# Shaping a nanobody against a DUF721 protein

A tryptophan on a helix is the landmark of this site on the DUF721 domain-containing protein from Candidatus Moranbacteria bacterium RBG_13_45_13. Small and charged residues share its helix, and nearby strands contribute a phenylalanine, a valine and two lysines. The binder is a nanobody (VHH). Every structure and binding effect described here is computed, and none has been measured.

Target sequence: MKRIADLLNKKRNSRNSSDEIDEKTVESILFDFLGNEAGAVSRSDIKETKWKDYKFFIRASHPVVASEIWRRREKIMNGINERAGKEIIREIKVK

Starting nanobody: QVQLVESGGGLAKPGGSLRLSCVATGTGFPILAMGWYRQAPGKDRELVAEIWNSGYLRYADSVKGRFTISRDDAKNAVYLQMSDLKSEDTAVYYCNILLVRDLPDYDEYSEYWGQGTRVTVSS

Structure prediction before any mutation:
């Protein structure tokens, strides 16, 4: 009997680009860090994200949220790269 | 270059008061946030209070009702009025400022820390 975790992993791995980390996965890791570390940042506080050329751009709803993200940028970046198994983000830019 | 000059620390008795001051020079860009963090021996640095250019305020739960933060933008100064001091308030207090430069695609942030001023509360 397969575990629930194995079934979920197989469902996720059915994508054509199984070696690539997609932008939604990067975004999910971001929200996990913000929820656990800051405790007050919700998905609605993040208006837009963009991942390009080793840079992760985040547009926040408010300067306080932007500053919280900026102050935690190294932890967020390290967390994303660790889960990716390689360095895919070298900078976090916030607006 | 940015410089932060802290003053007002020292020794106090329980129930006493102190006022910390911090003046920033050489900033070059608007100061978005000014505040105070503290670090007791063997503990992580923690936020005490922060005040934003908008007037938004944050306080650590442990200091609410006892400490009051204020800023004077004409002097680029931030103040922490500490009242009803407790032994748990013993720490090195660090002034912190967050500067912002607005750019088309993102904001450029810079953060600066003071050298620290020691506050000791003991009977």
């Amino acid at each position: 009997m397969k575990r629930i975790a194995d079934l979920l992993n197989k469902k996720r791995n059915s994508r054509n680009s199984s070696d690539e980390i997609d932008e939604k996965t990067v975004e999910s890791i971001l929200f996990d860090f913000l929820g656990n570390e800051a405790g007050a940042v919700s998905r609605s506080d993040i208006k837009e994200t963009k991942w390009k050329d080793y840079k992760f751009f985040i547009r926040a709803s408010h300067p306080v949220v932007a500053s919280e993200i900026w102050r935690r940028r190294e932890k967020i970046m390290n967390g994303i790269n660790e889960r990716a198994g390689k360095e895919i983000i070298r900078e976090i830019k916030v607006k | 270059q940015v410089q932060l000059v802290e003053s007002g620390g020292g020794l106090a008795k329980p129930g006493g008061s102190l006022r910390l001051s911090c003046v920033a020079t050489g900033t070059g860009f608007p100061i978005l946030a000014m505040g105070w963090y503290r670090q007791a021996p063997g503990k992580d640095r923690e936020l005490v209070a922060e005040i934003w250019n908008s007037g938004y305020l944050r306080y650590a739960d442990s200091v609410k009702g006892r400490f009051t933060i204020s800023r004077d933008d004409a002097k680029n100064a931030v103040y922490l009025q500490m009242s009803d001091l407790k032994s748990e308030d013993t720490a090195v207090y660090y002034c912190n400022i967050l500067l912002v430069r607005d750019l088309p695609d993102y904001d450029e942030y810079s953060e600066y820390w003071g050298q620290g001023t020691r506050v000791t509360v003991s009977s």

Numbering runs sequentially along each chain rather than following an antibody scheme. At the start, the nanobody's CDR1 and CDR2 loops cover the target's Pro63, Val64 and Ser67, while CDR3 reaches the target's Trp70 and the strand from Lys93 to Lys95. Salt bridges join the binder to the target's Glu68, Arg71 and Lys95. All changes are in the binder, and each variant is compared with the working design, the best one up to that point.

## Leu32Phe and Tyr109Phe

Leu32 in CDR1 rests on the target's Pro63, and Tyr109 in CDR3 lies against its Ser67 and Trp70. What happens when both become phenylalanine?

Computed binding goes up, and this variant becomes the working design. Both residues keep their partners, with Phe32 adding the target's Ser67 and Phe109 its Ala66. Broader nonpolar packing on the helix may be responsible, though the two contributions cannot be separated.

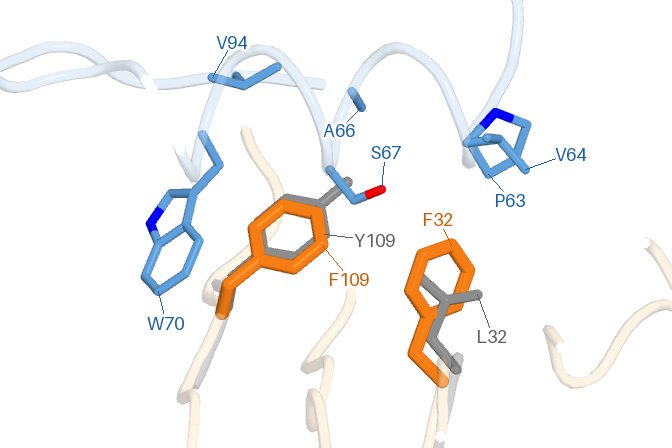
Leu32Phe and Tyr109Phe near the target's Pro63, Ala66, Ser67 and Trp70, with old side chains gray, new ones orange and target residues blue. In every panel, a dashed line is a polar contact in that particular model; the discussion ignores those that don't recur across predictions.

## Trp52Phe

In the working design, Trp52 in CDR2 packs against the target's Val64. How does a smaller aromatic ring fare?

The result is a predicted gain, so Phe52 is carried forward. It touches the target's Pro63, Val64 and Ser67, and the binder's Arg58 now reaches Val64 too. A single ring probably settles against this end of the helix more easily than the bulky indole.

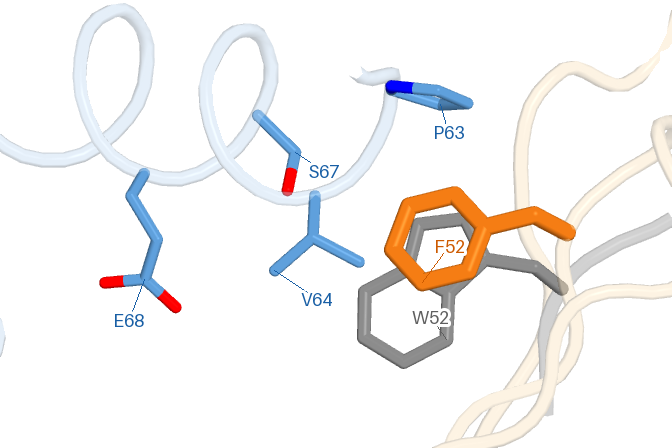
Trp52Phe beside the target's Pro63, Val64, Ser67 and Glu68.

## Phe52Met and Tyr56Ile

Phe52 covers the target's Pro63, Val64 and Ser67, while Tyr56, also in CDR2, meets its His62 and Val64. What if both rings give way to nonaromatic, hydrophobic side chains?

Computed binding goes down, and the pair is dropped. Ile56 keeps the same partners, but Met52 no longer reaches Ser67. Flat rings may cover this patch better, although either change could account for the loss.

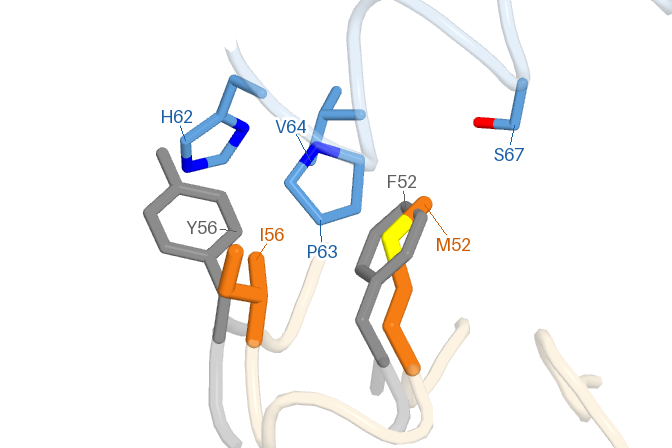
Phe52Met and Tyr56Ile with the target's His62, Pro63, Val64 and Ser67.

## Phe32Asn

Phe32 lies against the target's Pro63. What does a small polar amide do in its place?

This change is expected to hurt, so Phe32 stays. Asn32 only grazes the target's Pro63 and Ser67. Proline presents a nonpolar ring, and asparagine probably offers too little hydrophobic surface to cover it.

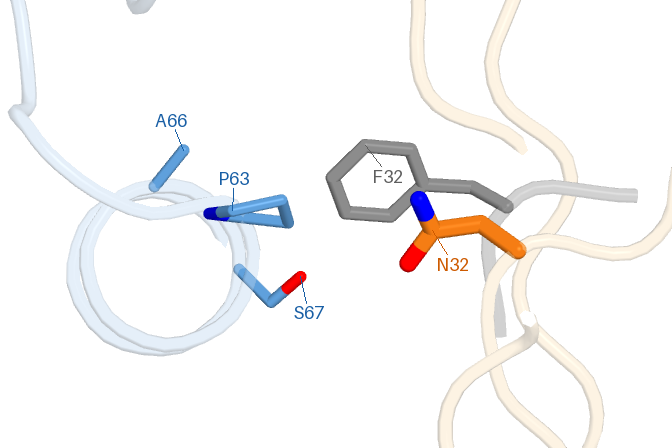
Phe32Asn near the target's Pro63, Ala66 and Ser67.

## Tyr56Phe and Arg58Gly

Tyr56 touches the target's His62 and Val64. Arg58 in CDR2 packs on Val64 and forms a salt bridge with the target's Glu68, while lying near the like charge of its Arg71. What follows from removing the tyrosine hydroxyl and the arginine side chain?

A predicted loss follows, and neither change is kept. Phe56 retains both contacts, whereas Gly58 makes no lasting contact. Losing the salt bridge and packing plausibly outweighs any relief from repulsion, but Arg58Gly is not tested alone.

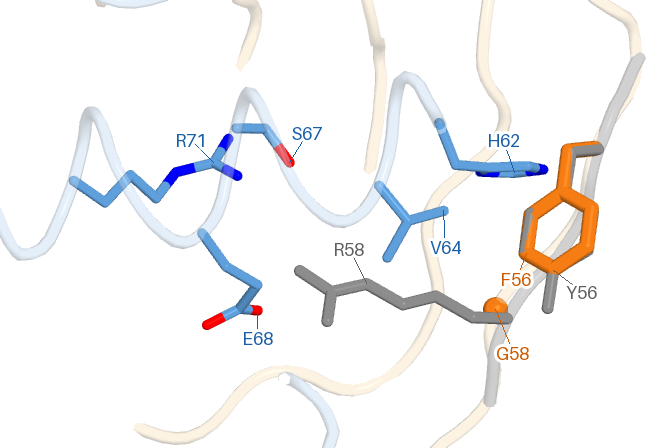
Tyr56Phe and Arg58Gly with the target's His62, Val64, Glu68 and Arg71.

## Tyr106His and Asp107Tyr

In CDR3, Tyr106 packs against the target's Phe57 and Lys93. Asp107 packs on and forms a salt bridge with the target's Lys95, and its backbone hydrogen-bonds to that of Val94. How does the loop respond to histidine and tyrosine here?

Computed binding rises, and both changes enter the working design. His106 touches only Lys93. Tyr107 gives up the salt bridge but keeps the backbone bond and packs on the target's Ala66 and Lys95. The binder's Pro104 also gains a backbone hydrogen bond to Lys95. A ring spanning helix and strand may be worth more than the charge pair, though this variant cannot apportion the gain.

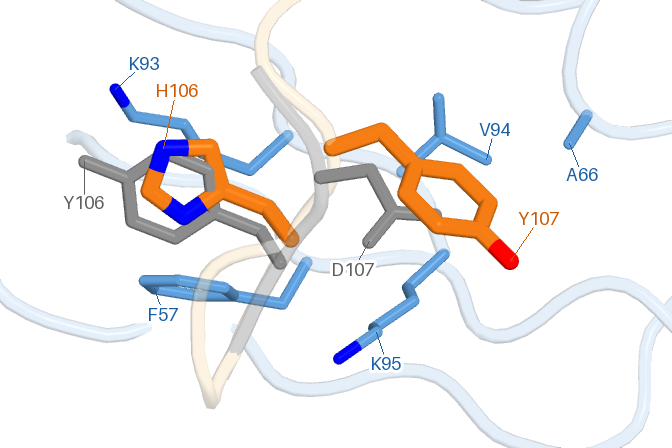
Tyr106His and Asp107Tyr beside the target's Phe57, Ala66, Lys93, Val94 and Lys95.

## Arg58Tyr and Glu111Gly

Arg58 packs on the target's Val64 and pairs with its Glu68. Glu111 in CDR3 packs on the target's Trp70 and pairs with its Arg71. What is the effect of making both positions neutral?

The predicted loss is large, and the variant is set aside. Tyr58 finds no steady partner, and Gly111 hardly reaches Trp70. Two salt bridges and their accompanying packing vanish together, which likely explains the size of the drop without showing which residue matters more.

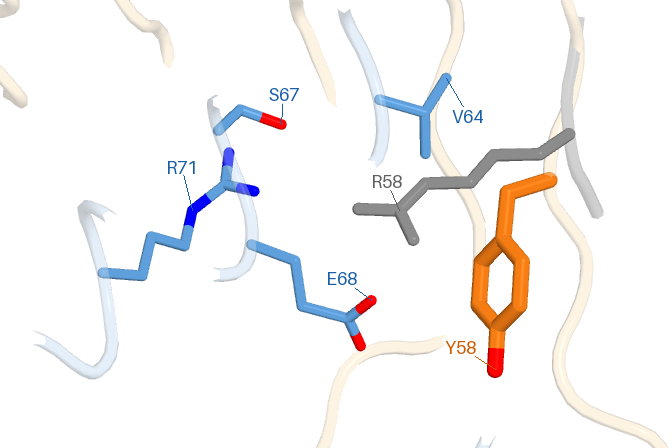
Arg58Tyr near the target's Val64, Ser67, Glu68 and Arg71.

## Tyr56Trp and Asp102Tyr

Tyr56 now rests on the target's His62, and Asp102 in CDR3 forms a salt bridge with its Lys95. What do large aromatics bring to these positions?

Computed binding stays about level, so the working design stands. Trp56 adds the target's Val64, while Tyr102 has no stable contact and the binder's Leu103 loses its backbone bond to Lys95. Either the salt bridge contributes little or the added packing offsets its loss.

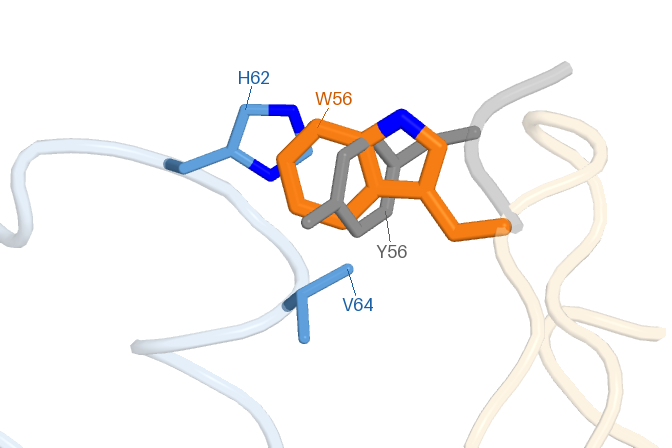
Tyr56Trp beside the target's His62 and Val64.

## Phe32Trp

Phe32 contacts the target's Pro63. Does a larger ring system make a difference?

Predicted binding is essentially unchanged, and Phe32 is retained. Trp32 still covers Pro63, and it both packs against and hydrogen-bonds to the target's Ser67. Phenylalanine may already supply the useful coverage, and a new hydrogen bond can merely replace one made with water.

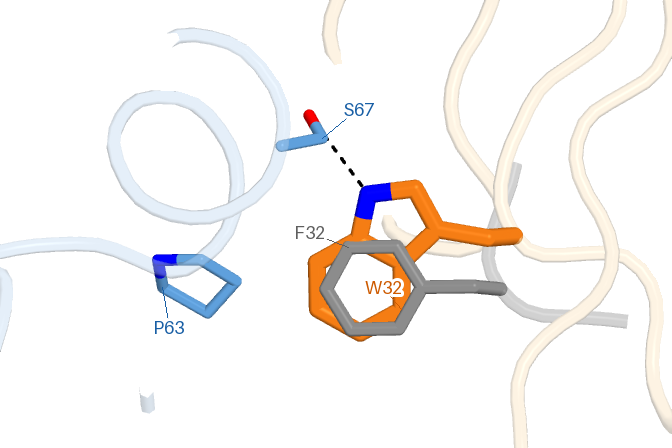
Phe32Trp with the target's Pro63 and Ser67.

## Tyr107Asp

Tyr107 packs on the target's Ala66 and Lys95, with a backbone bond to its Val94. What happens when the original aspartate returns while His106 remains?

Computed binding falls, so Tyr107 stays. Asp107 restores the salt bridge to Lys95 and keeps the backbone bond, but loses Ala66. This single change shows that the predictions prefer tyrosine here, probably because its packing outweighs a charge pair that must compete with water.

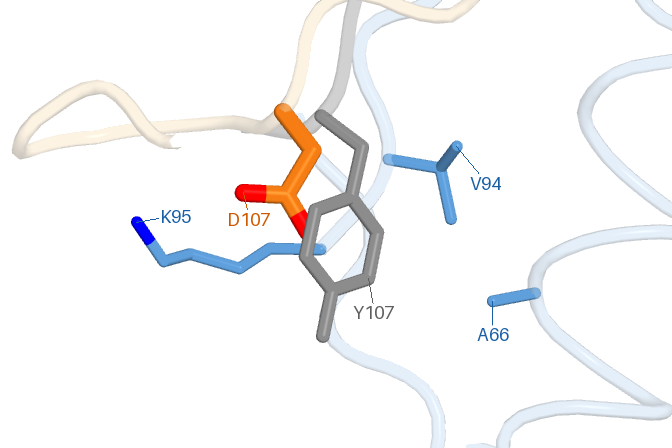
Tyr107Asp near the target's Ala66, Val94 and Lys95.

## Pro104Lys and Phe109Arg

Pro104 in CDR3 makes a backbone hydrogen bond to the target's Lys95, and Phe109 lies against its Trp70. How are two positive side chains received?

They are expected to hurt badly, and both are discarded. The variant cannot be placed on the target with confidence, so its contacts are unknown. Repulsion from the target's Arg71, Lys93 and Lys95 is one possible cause, as are lost aromatic packing and a more flexible loop.

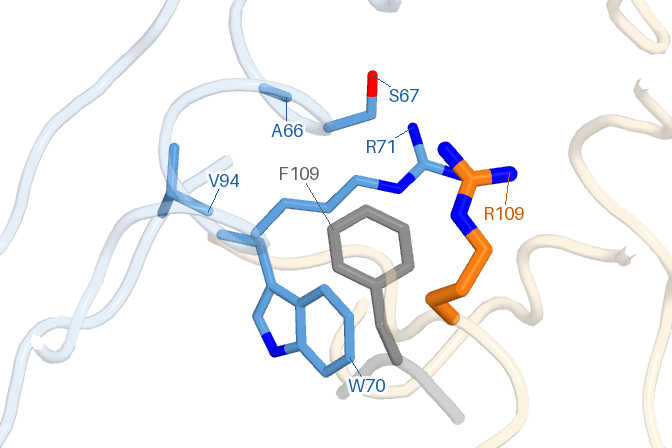
Phe109Arg, with the variant laid onto the earlier design's pose, near the target's Ala66, Ser67, Trp70, Arg71 and Val94.

## Leu103His

Leu103 in CDR3 hydrogen-bonds to the target's Lys95 through its backbone. Does the identity of its side chain matter?

The prediction hardly moves, and Leu103 remains. His103 makes the same backbone bond. Neither side chain packs on the target, which probably explains the tolerance.

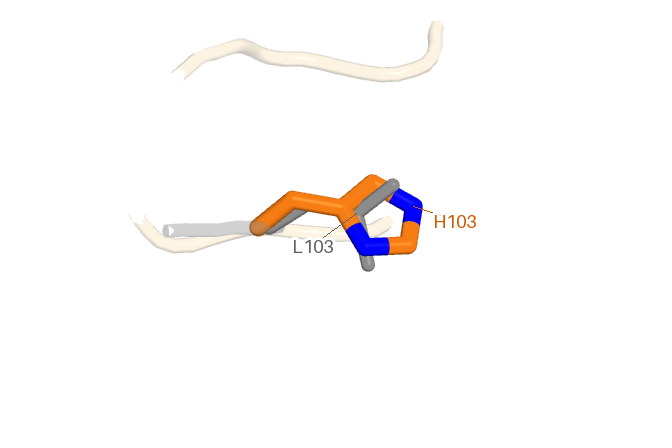
Leu103His, with no target residue close enough to be drawn.

## Phe52Tyr and His106Tyr

Phe52 packs on the target's Pro63 and Val64, and His106 on its Lys93. What does tyrosine do at both positions?

Computed binding holds roughly steady, leaving the working design as it is. Tyr52 keeps Val64 but not Pro63, and Tyr106 keeps Lys93. Both positions seem to accept either ring, unless opposing effects cancel. This also fits Tyr107 being the main source of the earlier predicted gain in CDR3.

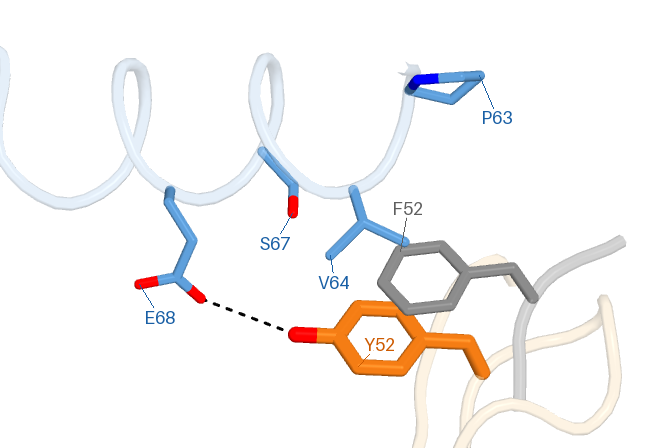
Phe52Tyr beside the target's Pro63, Val64, Ser67 and Glu68.

## Phe52Leu and Asp102Glu

Phe52 sits on the target's Pro63 and Val64, while Asp102 pairs with its Lys95. What comes of a branched side chain at the first position and a longer acid at the second?

The pair brings a predicted loss and is not adopted. Leu52 touches only Val64, whereas Glu102 keeps the salt bridge and adds packing on Lys95. Tyr52 also loses Pro63 with no net cost, so that contact alone is a poor explanation. Ring shape may matter, as the Met52 variant suggests, but neither comparison isolates it.

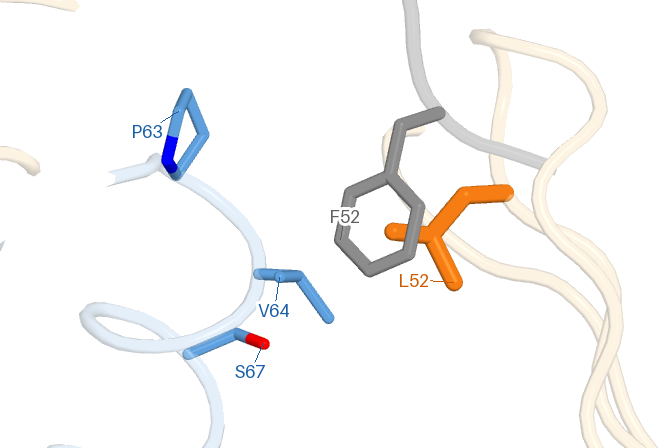
Phe52Leu with the target's Pro63, Val64 and Ser67.

## Phe109Trp

Phe109 packs against the target's Trp70. How does tryptophan compare?

Computed binding drops, and Phe109 is kept. Trp109 touches more of the helix, adding the target's Ala66 and Ser67, but the binder's Phe52, Tyr56 and Arg58 each lose a contact. The larger ring may nudge CDR2 out of place. Similar shifts appear in neutral variants, however, so the contacts do not settle the cause.

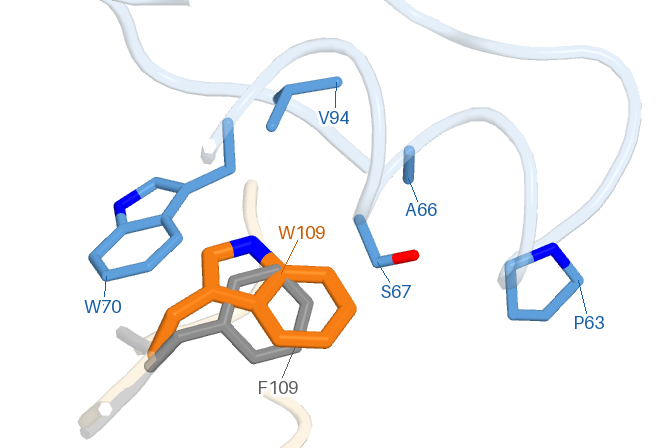
Phe109Trp near the target's Pro63, Ala66, Ser67, Trp70 and Val94.

## Pro104Gly

Pro104 stiffens CDR3 and bonds to the target's Lys95 through its backbone. What does flexible glycine do here?

There is no clear predicted gain or loss, so Pro104 stays. Gly104 preserves the hydrogen bond, suggesting that the loop can reach Lys95 without proline's rigidity.

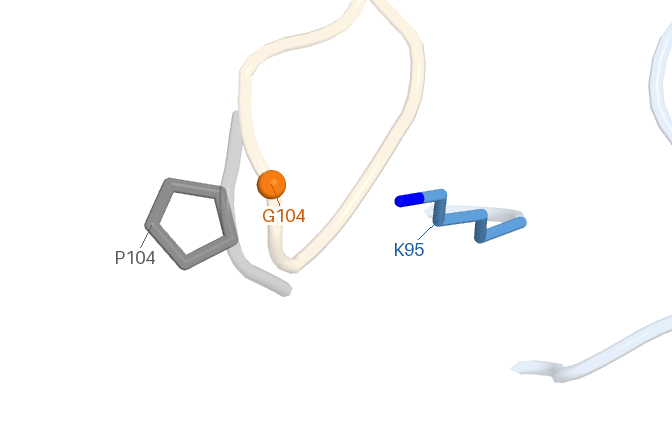
Pro104Gly beside the target's Lys95.

## The resulting design

The best design overall carries Leu32Phe, Trp52Phe, Tyr106His, Asp107Tyr and Tyr109Phe. Its computed binding is far above that of the starting nanobody, and its interface is predicted with moderate confidence.

Final nanobody: QVQLVESGGGLAKPGGSLRLSCVATGTGFPIFAMGWYRQAPGKDRELVAEIFNSGYLRYADSVKGRFTISRDDAKNAVYLQMSDLKSEDTAVYYCNILLVRDLPDHYEFSEYWGQGTRVTVSS

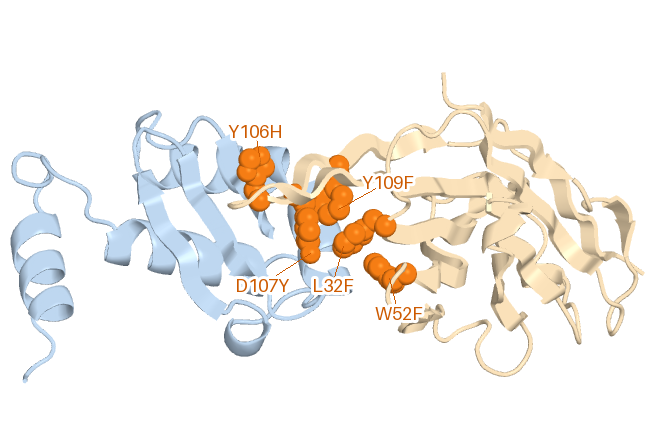
The whole final complex, with the target pale blue, the binder pale orange and side chains that differ from the start shown as orange spheres.

## What this target wants from a binder

The predictions favor aromatic rings of suitable size along the target's helix. Binder position 32 does well with phenylalanine or tryptophan over Pro63. Position 52 prefers phenylalanine to tryptophan over Pro63 and Val64, and position 109 has the same preference against Trp70. At 107, tyrosine linking the target's Ala66 and Lys95 is favored over aspartate.

The predictions also support keeping the binder's Arg58 opposite Glu68 and its Glu111 opposite Arg71, although the evidence comes from paired changes. The binder's Glu50 and Asn96 also engage Arg71, and its Leu98 meets Trp70, but these go untested. Along the target's Val94 and Lys95, CDR3 relies partly on backbone bonds, leaving some freedom in the side chains at 103 and 104.

The models argue against a small polar residue at 32, tryptophan at 52 or 109, and removing the charges at 58 and 111 together. Adding positive charges at both 104 and 109 is strongly disfavored, and nonaromatic residues at 52 are more tentatively so.